# Designing a minibinder against TcrA

This site on the bacterial transcriptional regulatory protein TcrA posed a mixed chemical problem. Nonpolar helix and loop residues lay beside acidic and basic side chains, so a binder had to cover a greasy surface while accommodating the charges around it.

Target sequence: MVRILVVEDEAVLARALRRGLQAEGFAVDVAPDGESGLTLALDGDHDVVVLDLMLPGRSGIEILREMRAEEVWTPVLVLSAKDSDADVTRGLDVGADDYLPKPFAFTVLVARLRALLRRGAPPRPAVLRAGALTLDPATREVRRDGEPVELTTRETALLEHLMRRPGEVLTKVELRDHVWDAAGDDLNVVEVYVGYLRRKLGRSAVETVRGAGYRVVGR

Starting 94-residue minibinder: DERYEFDDLFIFASPRKDSDGKDILSIVFWNKKSGSGPFIIFQSIADLKKDGKEKSLEKELKELIAFLRKNIKNEKTYEKVVKVLRKVFEEFAQ

Computed backbone of the complex, before any changes:
């Protein structure tokens, strides 16, 4: 799964971005301030960074400058305020890869992120394995016994979340909240999509643990 | 922070400070359906001085309304959203 770092201090916006990007099939880490944002960005474990310049304390420009000074070339999409032509110019001069002025539609954010991901070859997480299944988070390619299997965005996101915790029983509530927006969705959606995974990947691909939830085999 | 709910949208309005101590108003339009993500994200910066504050907010509201006209097709939904935004901006301006 492609990993996105979102650096955003405003809790409602950060949650909206995380849930929206998770629904698009991305893994999302949120840094709520400039210090944690810098720490996570310098780890180099993310495929792209969404960076709000309007952070308290350590500014988004400073984070970007430090990333490039440390030769961390993770693509960066800057979120800018409408009246911040100077901030956009400074961000691009320091090494931002794209910018997105506010207001913006969420679909435009996703399109810009996908364009950045097509241009670079950032560090990628290891291929996930569970028994006969493999999932490459970077390409979203799923294989059973080495043979490719086509999954939808939602099916892939559900499978990935399970495969990142092999052998763990994950509750329906956790699966719904991580893969779907918690607001308004019935827990029944998890059961339906587990059924879809079993149809495409085999009945043993996902184990039901009665009264507790679901898991994939350890490994 | 204030939350408004109607039809299939949430509107979250969050007054806060930027890194320079300026007042900003963040507004997120969020689809109630799980997994659709946010619809529109808006932030504005207003001059804290009384004479500039009302003019800056009025301009920002006008521009946000124009942006929403392009992005909300349902006329009844658009009219409801505009009413909520006018209330939010009036409260932020006080």
């Amino acid at each position: 799964m492609v990993r996105i770092l979102v650096v955003e201090d405003e809790a409602v916006l950060a949650r909206a971005l995380r849930r929206g990007l998770q629904a698009e099939g991305f893994a999302v880490d949120v840094a709520p301030d400039g210090e944690s944002g810098l720490t996570l960005a310098l780890d180099g474990d993310h495929d792209v960074v969404v960076l709000d310049l309007m952070l308290p304390g350590r500014s988004g420009i400073e984070i970007l400058r430090e990333m490039r000074a440390e030769e961390v070339w993770t693509p960066v999409l800057v979120l800018s305020a409408k009246d911040s032509d100077a901030d956009v110019t400074r961000g691009l001069d320091v090494g931002a890869d794209d910018y997105l002025p506010k207001p913006f539609a969420f679909t435009v954010l996703v399109a810009r992120l996908r364009a950045l991901l097509r241009r670079g070859a950032p560090p990628r997480p290891a291929v996930l394995r569970a028994g006969a299944l493999t999932l490459d988070p970077a390409t979203r390619e799923v294989r059973r016994d080495g043979e490719p299997v086509e999954l939808t965005t939602r099916e892939t996101a559900l499978l990935e979340h399970l495969m990142r915790r092999p052998g763990e029983v994950l509750t329906k509530v956790e699966l719904r909240d991580h893969v779907w927006d918690a607001a308004g969705d019935d827990l029944n959606v998890v059961e339906v999509y587990v059924g879809y995974l079993r149809r495409k990947l085999g009945r043993s691909a996902v184990e039901t643990v009665r009264g507790a939830g679901y898991r994939v085999v350890g490994r | 922070d204030e939350r408004y709910e109607f039809d299939d949208l949430f509107i979250f309005a969050s007054p806060r400070k930027d890194s320079d101590g300026k007042d900003i108003l963040s507004i997120v339009f969020w689809n109630k359906k799980s997994g659709s993500g946010p619809f529109i994200i808006f932030q504005s910066i207003a001059d804290l001085k009384k004479d500039g504050k009302e003019k800056s907010l009025e301009k920002e509201l006008k521009e946000l309304i124009a942006f929403l006209r392009k992005n909300i097709k349902n006329e009844k939904t658009y009219e409801k959203v505009v009413k909520v935004l006018r209330k939010v901006f009036e409260e932020f301006a006080q």

All structures and effects on binding described here came from computation, not experiment.

## The fourth strand and its neighbors

One would expect the first mutant, with binder serine 36 to aspartate, isoleucine 40 to valine and serine 44 to tyrosine, to bind more weakly than the starting design. Ser36 had grazed target Phe106, Ile40 had grazed target Pro103 and Phe104, and Ser44 had no stable contact. The mutant could not be placed reliably, which these marginal contacts did not explain.

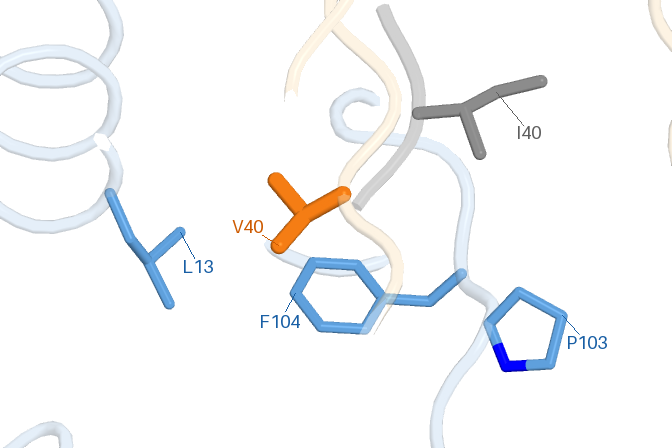
Isoleucine 40 to valine, overlaid on the earlier pose near Leu13, Pro103 and Phe104, with the old side chain gray, the new one orange and target residues blue. Throughout, dashed lines are the polar contacts of just the one model drawn; a bond that most other predictions lack is treated as absent in the text.

Predicted binding after isoleucine 24 to tryptophan, isoleucine 40 to tyrosine and isoleucine 41 to glycine was worse than that of the starting design. Ile24 had rested against target Met54. Ile41 had nestled against target Leu13, Leu17 and Phe104, forming a backbone hydrogen bond with Phe104. No dependable pose emerged. Glycine may have left this nonpolar patch uncovered, though either accompanying substitution could have contributed.

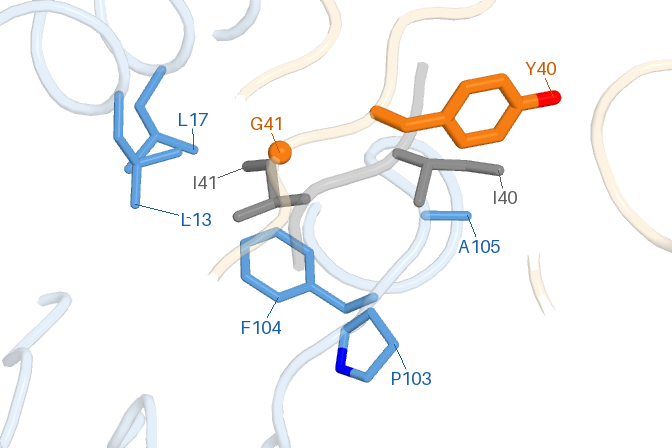
Isoleucine 41 to glycine and isoleucine 40 to tyrosine, near target Leu13, Leu17, Pro103 and Phe104.

## The second strand

With phenylalanine 12 to glutamate and arginine 16 to lysine, predicted affinity rose greatly. Phe12 had leaned on target Val12, whereas Glu12 formed a salt bridge with target Arg15. Lys16 retained the arginine's salt bridge to target Asp9 and its contact with Glu10, but lost the bridge to Glu8. Binder Ser14, Ser26 and Val28 gained packing against target Val12, Glu10 and Ala16, respectively. The new charge pair plausibly helped, although neither substitution was tested alone. Both were carried forward.

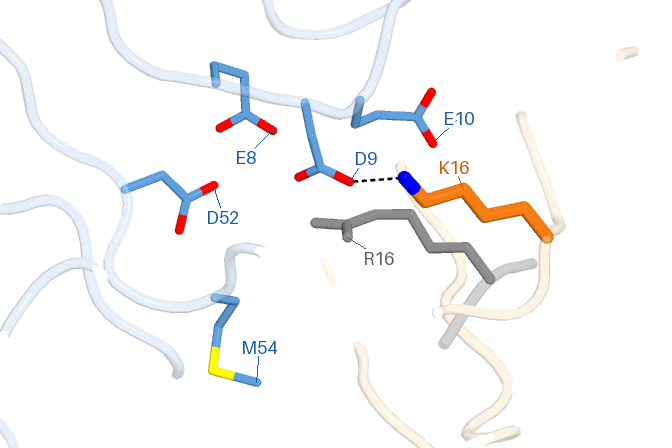
Arginine 16 to lysine, beside target Glu8, Asp9 and Glu10.

## Around the target's Lys102–Phe106 loop

Phenylalanine 42 to histidine gave a much worse predicted binder than the best design so far. Phe42 had lain against target Pro103, and the histidine mutant had no reliable pose. Proline rings pair well with aromatic faces, and the smaller, more polar imidazole was probably a poor replacement.

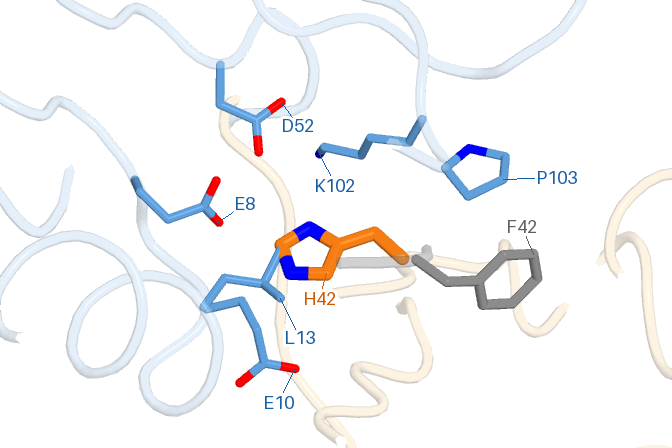
Phenylalanine 42 to histidine, overlaid on the earlier pose near target Lys102 and Pro103.

The mutant with glutamate 63 to arginine, in the binder's helix, was expected to bind more tightly than the best design so far. Glu63 had formed a salt bridge with target Lys82 but also sat near the like charge of Asp83. Arg63 still lay against Lys82 and hydrogen-bonded to the backbone of target Lys102, while binder Gln43 gained contact with target Met54. Relieving the repulsion and adding a hydrogen bond apparently outweighed the lost bridge. The substitution was kept.

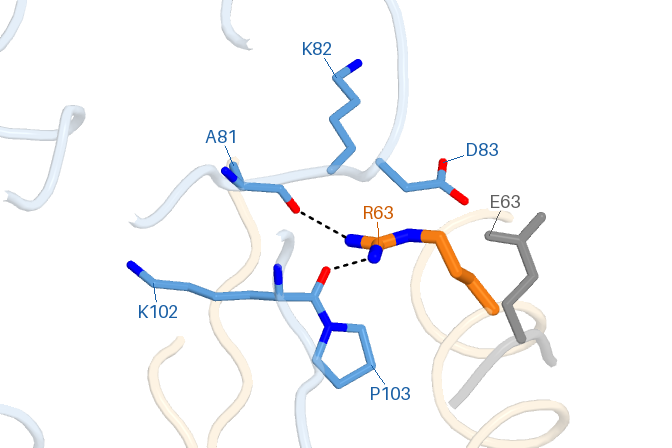
Glutamate 63 to arginine, near target Lys82, Asp83 and Lys102.

After proline 38 to threonine and phenylalanine 39 to tyrosine, modelled binding fell far below that of the best design so far. Pro38 had fitted against target Ala16, Gly20 and Phe106, and Phe39 had shared a backbone hydrogen bond with Phe106. No credible pose remained. Losing the rigid proline may have loosened this end of the strand, but the tyrosine could also have been responsible.

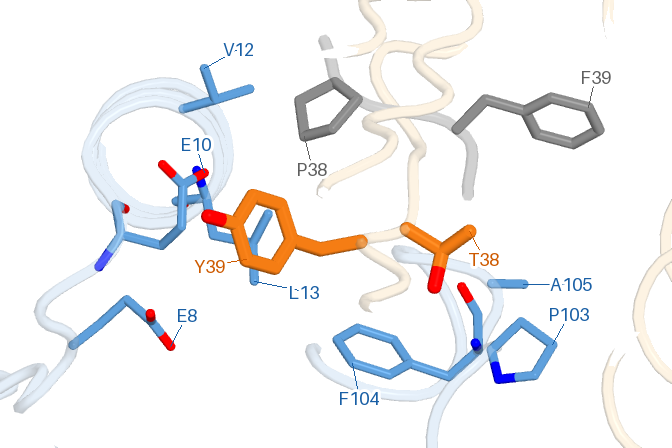
Phenylalanine 39 to tyrosine and proline 38 to threonine, overlaid on the earlier pose with target Pro103, Phe104 and Ala105.

With serine 14 to tyrosine and proline 38 to isoleucine, predicted affinity dropped sharply. Tyr14 traded the serine's hydrogen bond to target Glu10 for one to the backbone of target Leu13, while packing against Glu10 and Val12. Ile38 lost the proline's packing and took over the backbone bond to target Phe106 from binder Phe39. The pose shifted, and despite some new contacts, binder Ile41 left target Leu13 and binder Val28 left target Ala16. The strand seemed to have slipped into a poorer alignment.

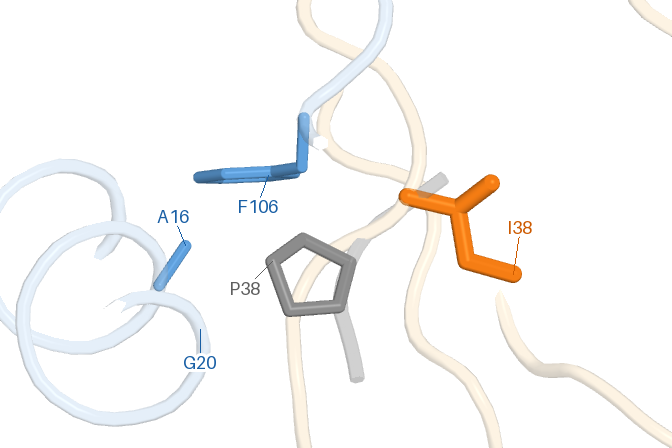
Proline 38 to isoleucine, near target Ala16, Gly20 and Phe106.

Isoleucine 41 to valine with phenylalanine 67 to tyrosine made a far worse predicted binder. Phe67 had covered target Pro103, Phe104 and Ala105, and the mutant could not be positioned with confidence. Valine may have underfilled the patch at target Leu13 and Leu17, or the tyrosine hydroxyl may have lacked a partner.

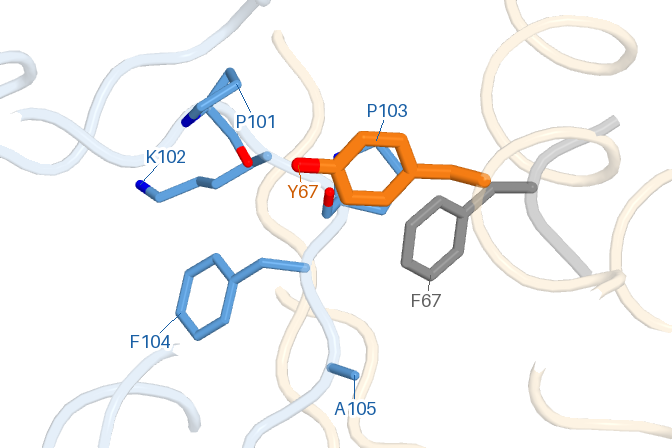
Phenylalanine 67 to tyrosine, overlaid on the earlier pose by target Pro103, Phe104 and Ala105.

One would expect the mutant combining phenylalanine 42 to histidine, alanine 66 to lysine and phenylalanine 67 to leucine to bind far more weakly than the best design so far. Ala66 had made no lasting contact, whereas both phenylalanines had touched target Pro103. The pose was again uncertain. Since His42 had been enough to cause this alone, little could be learned about the other substitutions.

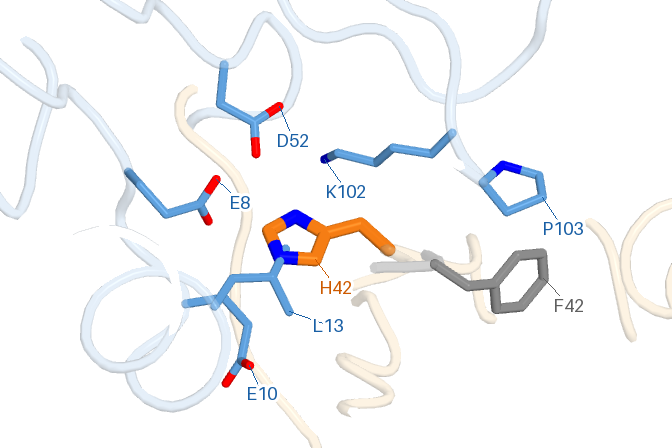
Phenylalanine 42 to histidine, overlaid on the earlier pose with target Leu13, Lys102 and Pro103.

## The nonpolar patch and the strand across it

Computed binding after isoleucine 41 to arginine and glutamine 43 to methionine was much worse than that of the best design so far. Gln43 had touched target Leu13, Met54 and Lys102, hydrogen-bonding to the lysine. No trustworthy pose was found. Arginine would put a charge against the target's leucines and methionine lacks glutamine's amide, so either could account for the loss.

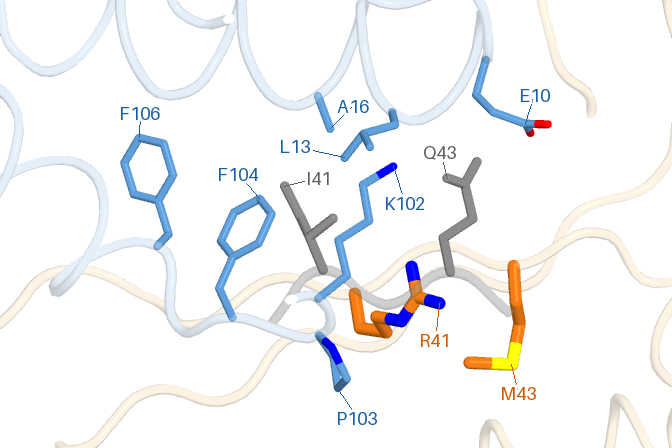
Isoleucine 41 to arginine and glutamine 43 to methionine, near target Leu13, Lys102 and Phe104.

With isoleucine 41 to methionine and leucine 64 to serine, predicted affinity was greatly lowered. Leu64 had rested against target Pro103, and the mutant had no well-defined placement. Flexible methionine may have fitted the patch less well than isoleucine, or serine may have weakened the helix's nonpolar face.

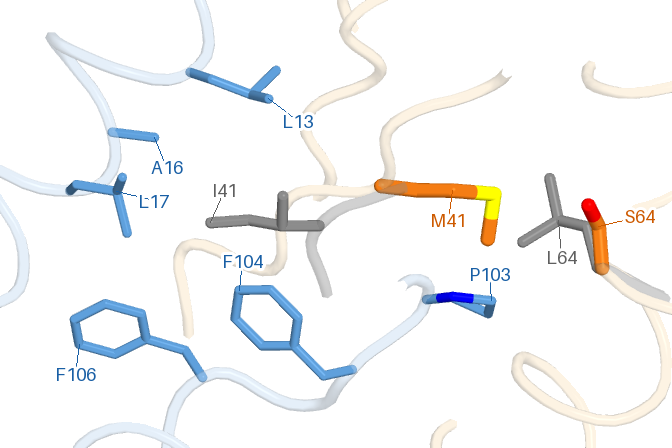
Isoleucine 41 to methionine and leucine 64 to serine, overlaid on the earlier pose near target Leu13, Leu17, Pro103 and Phe104.

Phenylalanine 39 to leucine, serine 44 to tyrosine and serine 56 to arginine together gave a better predicted binder. Leu39 preserved the backbone hydrogen bond to target Phe106. Positions 44 and 56 had no persistent target contact before or after, and binder Gln43 lost touch with target Met54. The contacts did not explain the gain. All three substitutions were carried forward.

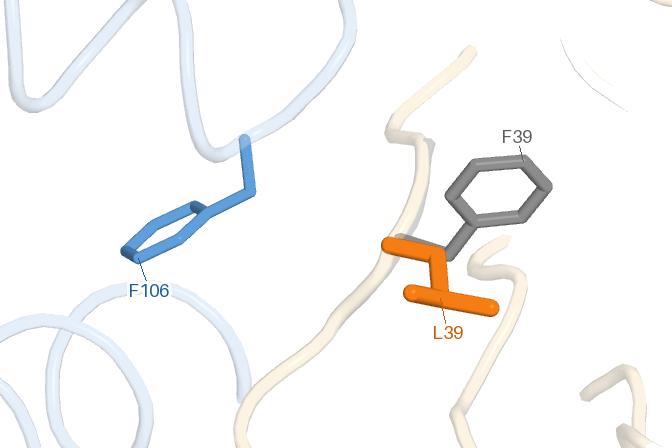
Phenylalanine 39 to leucine, beside target Phe106.

The mutant with isoleucine 24 to valine and isoleucine 41 to leucine was expected to bind much more weakly than the best design so far. Position 24 made no consistent contact in either design. Leu41 retained the isoleucine's contacts and also reached target Phe106. Binder Ser26 gained a hydrogen bond to target Glu10, while binder Ile45 lost contact with target Ala81. These small differences did not explain so large a drop, though isoleucine's branching, which suits strands, may have mattered.

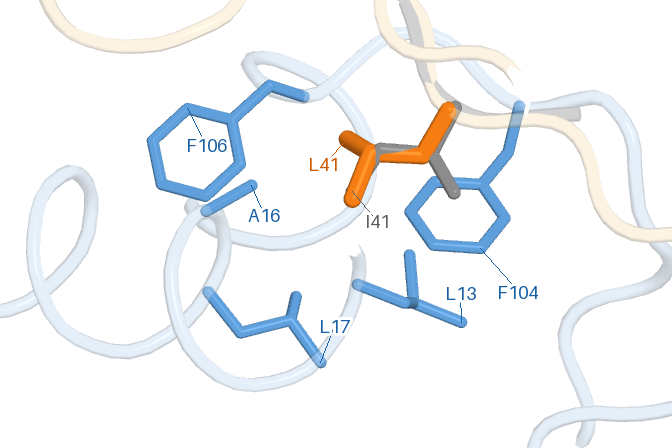
Isoleucine 41 to leucine, among target Leu13, Leu17, Phe104 and Phe106.

## The faces opposite Pro103 and Lys102

Predicted binding after phenylalanine 42 to histidine, now made alone in the updated design, was far worse than that of the best design so far. Once more, replacing the ring that met target Pro103 left no convincing pose. The apparent preference for phenylalanine had survived the intervening substitutions.

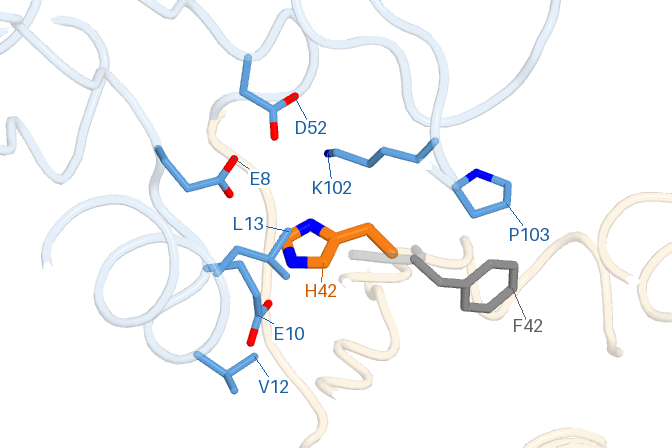
Phenylalanine 42 to histidine, overlaid on the earlier pose near target Glu10, Lys102 and Pro103.

With glycine 37 to isoleucine and phenylalanine 67 to leucine, modelled affinity was raised. Gly37 had brushed target Gly20, and Ile37 brushed Ala23 instead. Leu67 stayed against target Pro103 and Phe104 but gave up Ala105, while binder Val28 picked up contact with target Leu13. The sheet may have settled more snugly, though neither substitution could be credited separately. Both were retained.

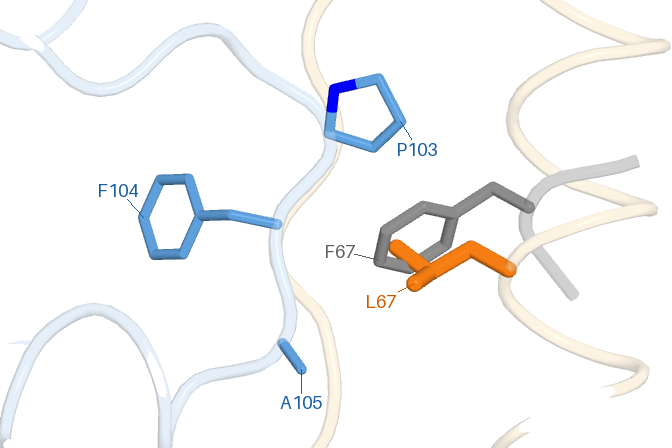
Phenylalanine 67 to leucine, near target Pro103, Phe104 and Ala105.

Glutamate 12 to phenylalanine with glutamine 43 to lysine produced a much worse predicted binder, with no reliable pose. The first substitution removed the group that had paired with target Arg15. The second replaced a hydrogen-bond partner of target Lys102 with a like charge. Either could have been costly.

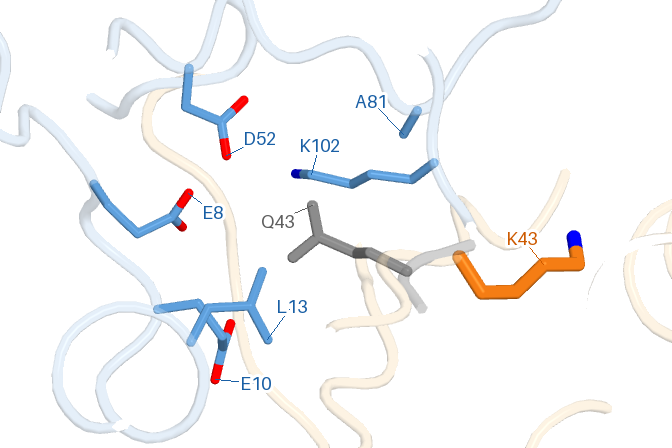
Glutamine 43 to lysine, overlaid on the earlier pose near target Leu13, Asp52 and Lys102.

One would expect the mutant with glutamine 43 to tryptophan and leucine 64 to tyrosine to bind far more weakly than the best design so far. Gln43 had sat against target Leu13 and Lys102, while Leu64 by then only skimmed target Pro103. No secure pose was obtained. Losing the amide, or crowding by either ring, was a plausible cause.

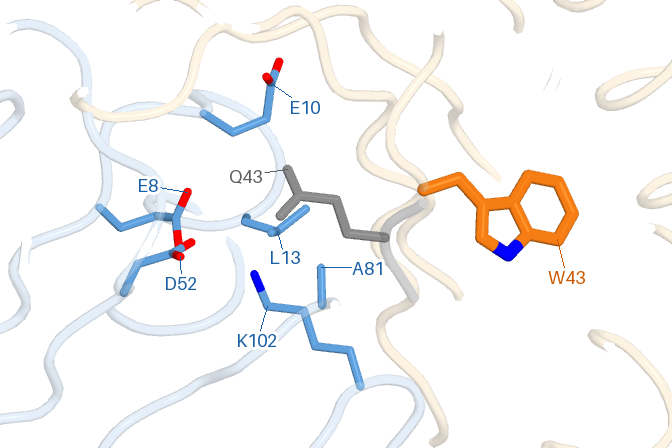
Glutamine 43 to tryptophan, overlaid on the earlier pose near target Leu13, Ala81 and Lys102.

## The resulting design

The best design overall carried Glu12, Lys16, Ile37, Leu39, Tyr44, Arg56, Arg63 and Leu67. It was predicted to bind far better than the start, with a confidently modelled interface.

Its sequence: DERYEFDDLFIEASPKKDSDGKDILSIVFWNKKSGSIPLIIFQYIADLKKDGKEKRLEKELKRLIALLRKNIKNEKTYEKVVKVLRKVFEEFAQ

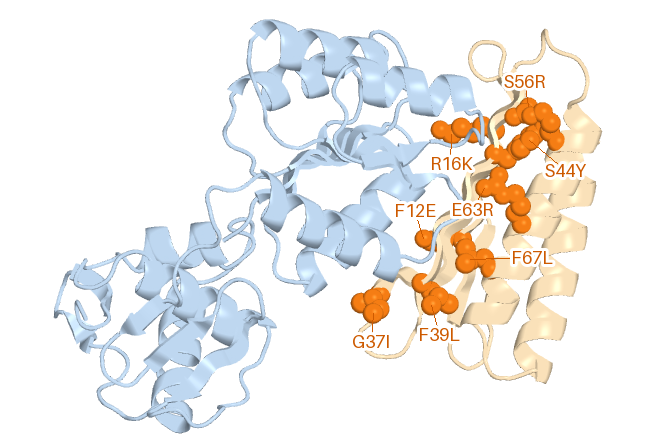
The final complex, with the target pale blue, the binder pale orange and side chains that differ from the start as orange spheres.

## What the target wanted

The predictions favored a binder strand paired with the target's loop, through backbone hydrogen bonds from binder positions 39 and 41 to target Phe106 and Phe104. Along that strand they favored Pro38 against target Ala16, Gly20 and Phe106, Ile41 against Leu13, Leu17 and Phe104, Phe42 against Pro103, and Gln43 hydrogen-bonded to Lys102. Binder Val28, Trp30, Ile45 and Leu67 supplied further nonpolar cover.

At the rim, the favored designs placed binder Glu12 opposite target Arg15, and binder Ser14 and Lys16 beside target Glu10. Arginine outperformed glutamate at position 63, near target Asp83, although it was not among the final model's main contacts.

Histidine at position 42 was the clearest thing to avoid. The predictions also disfavored every mutant that replaced Pro38, Ile41 or Gln43, even conservatively in the case of Ile41, although those substitutions always came with others.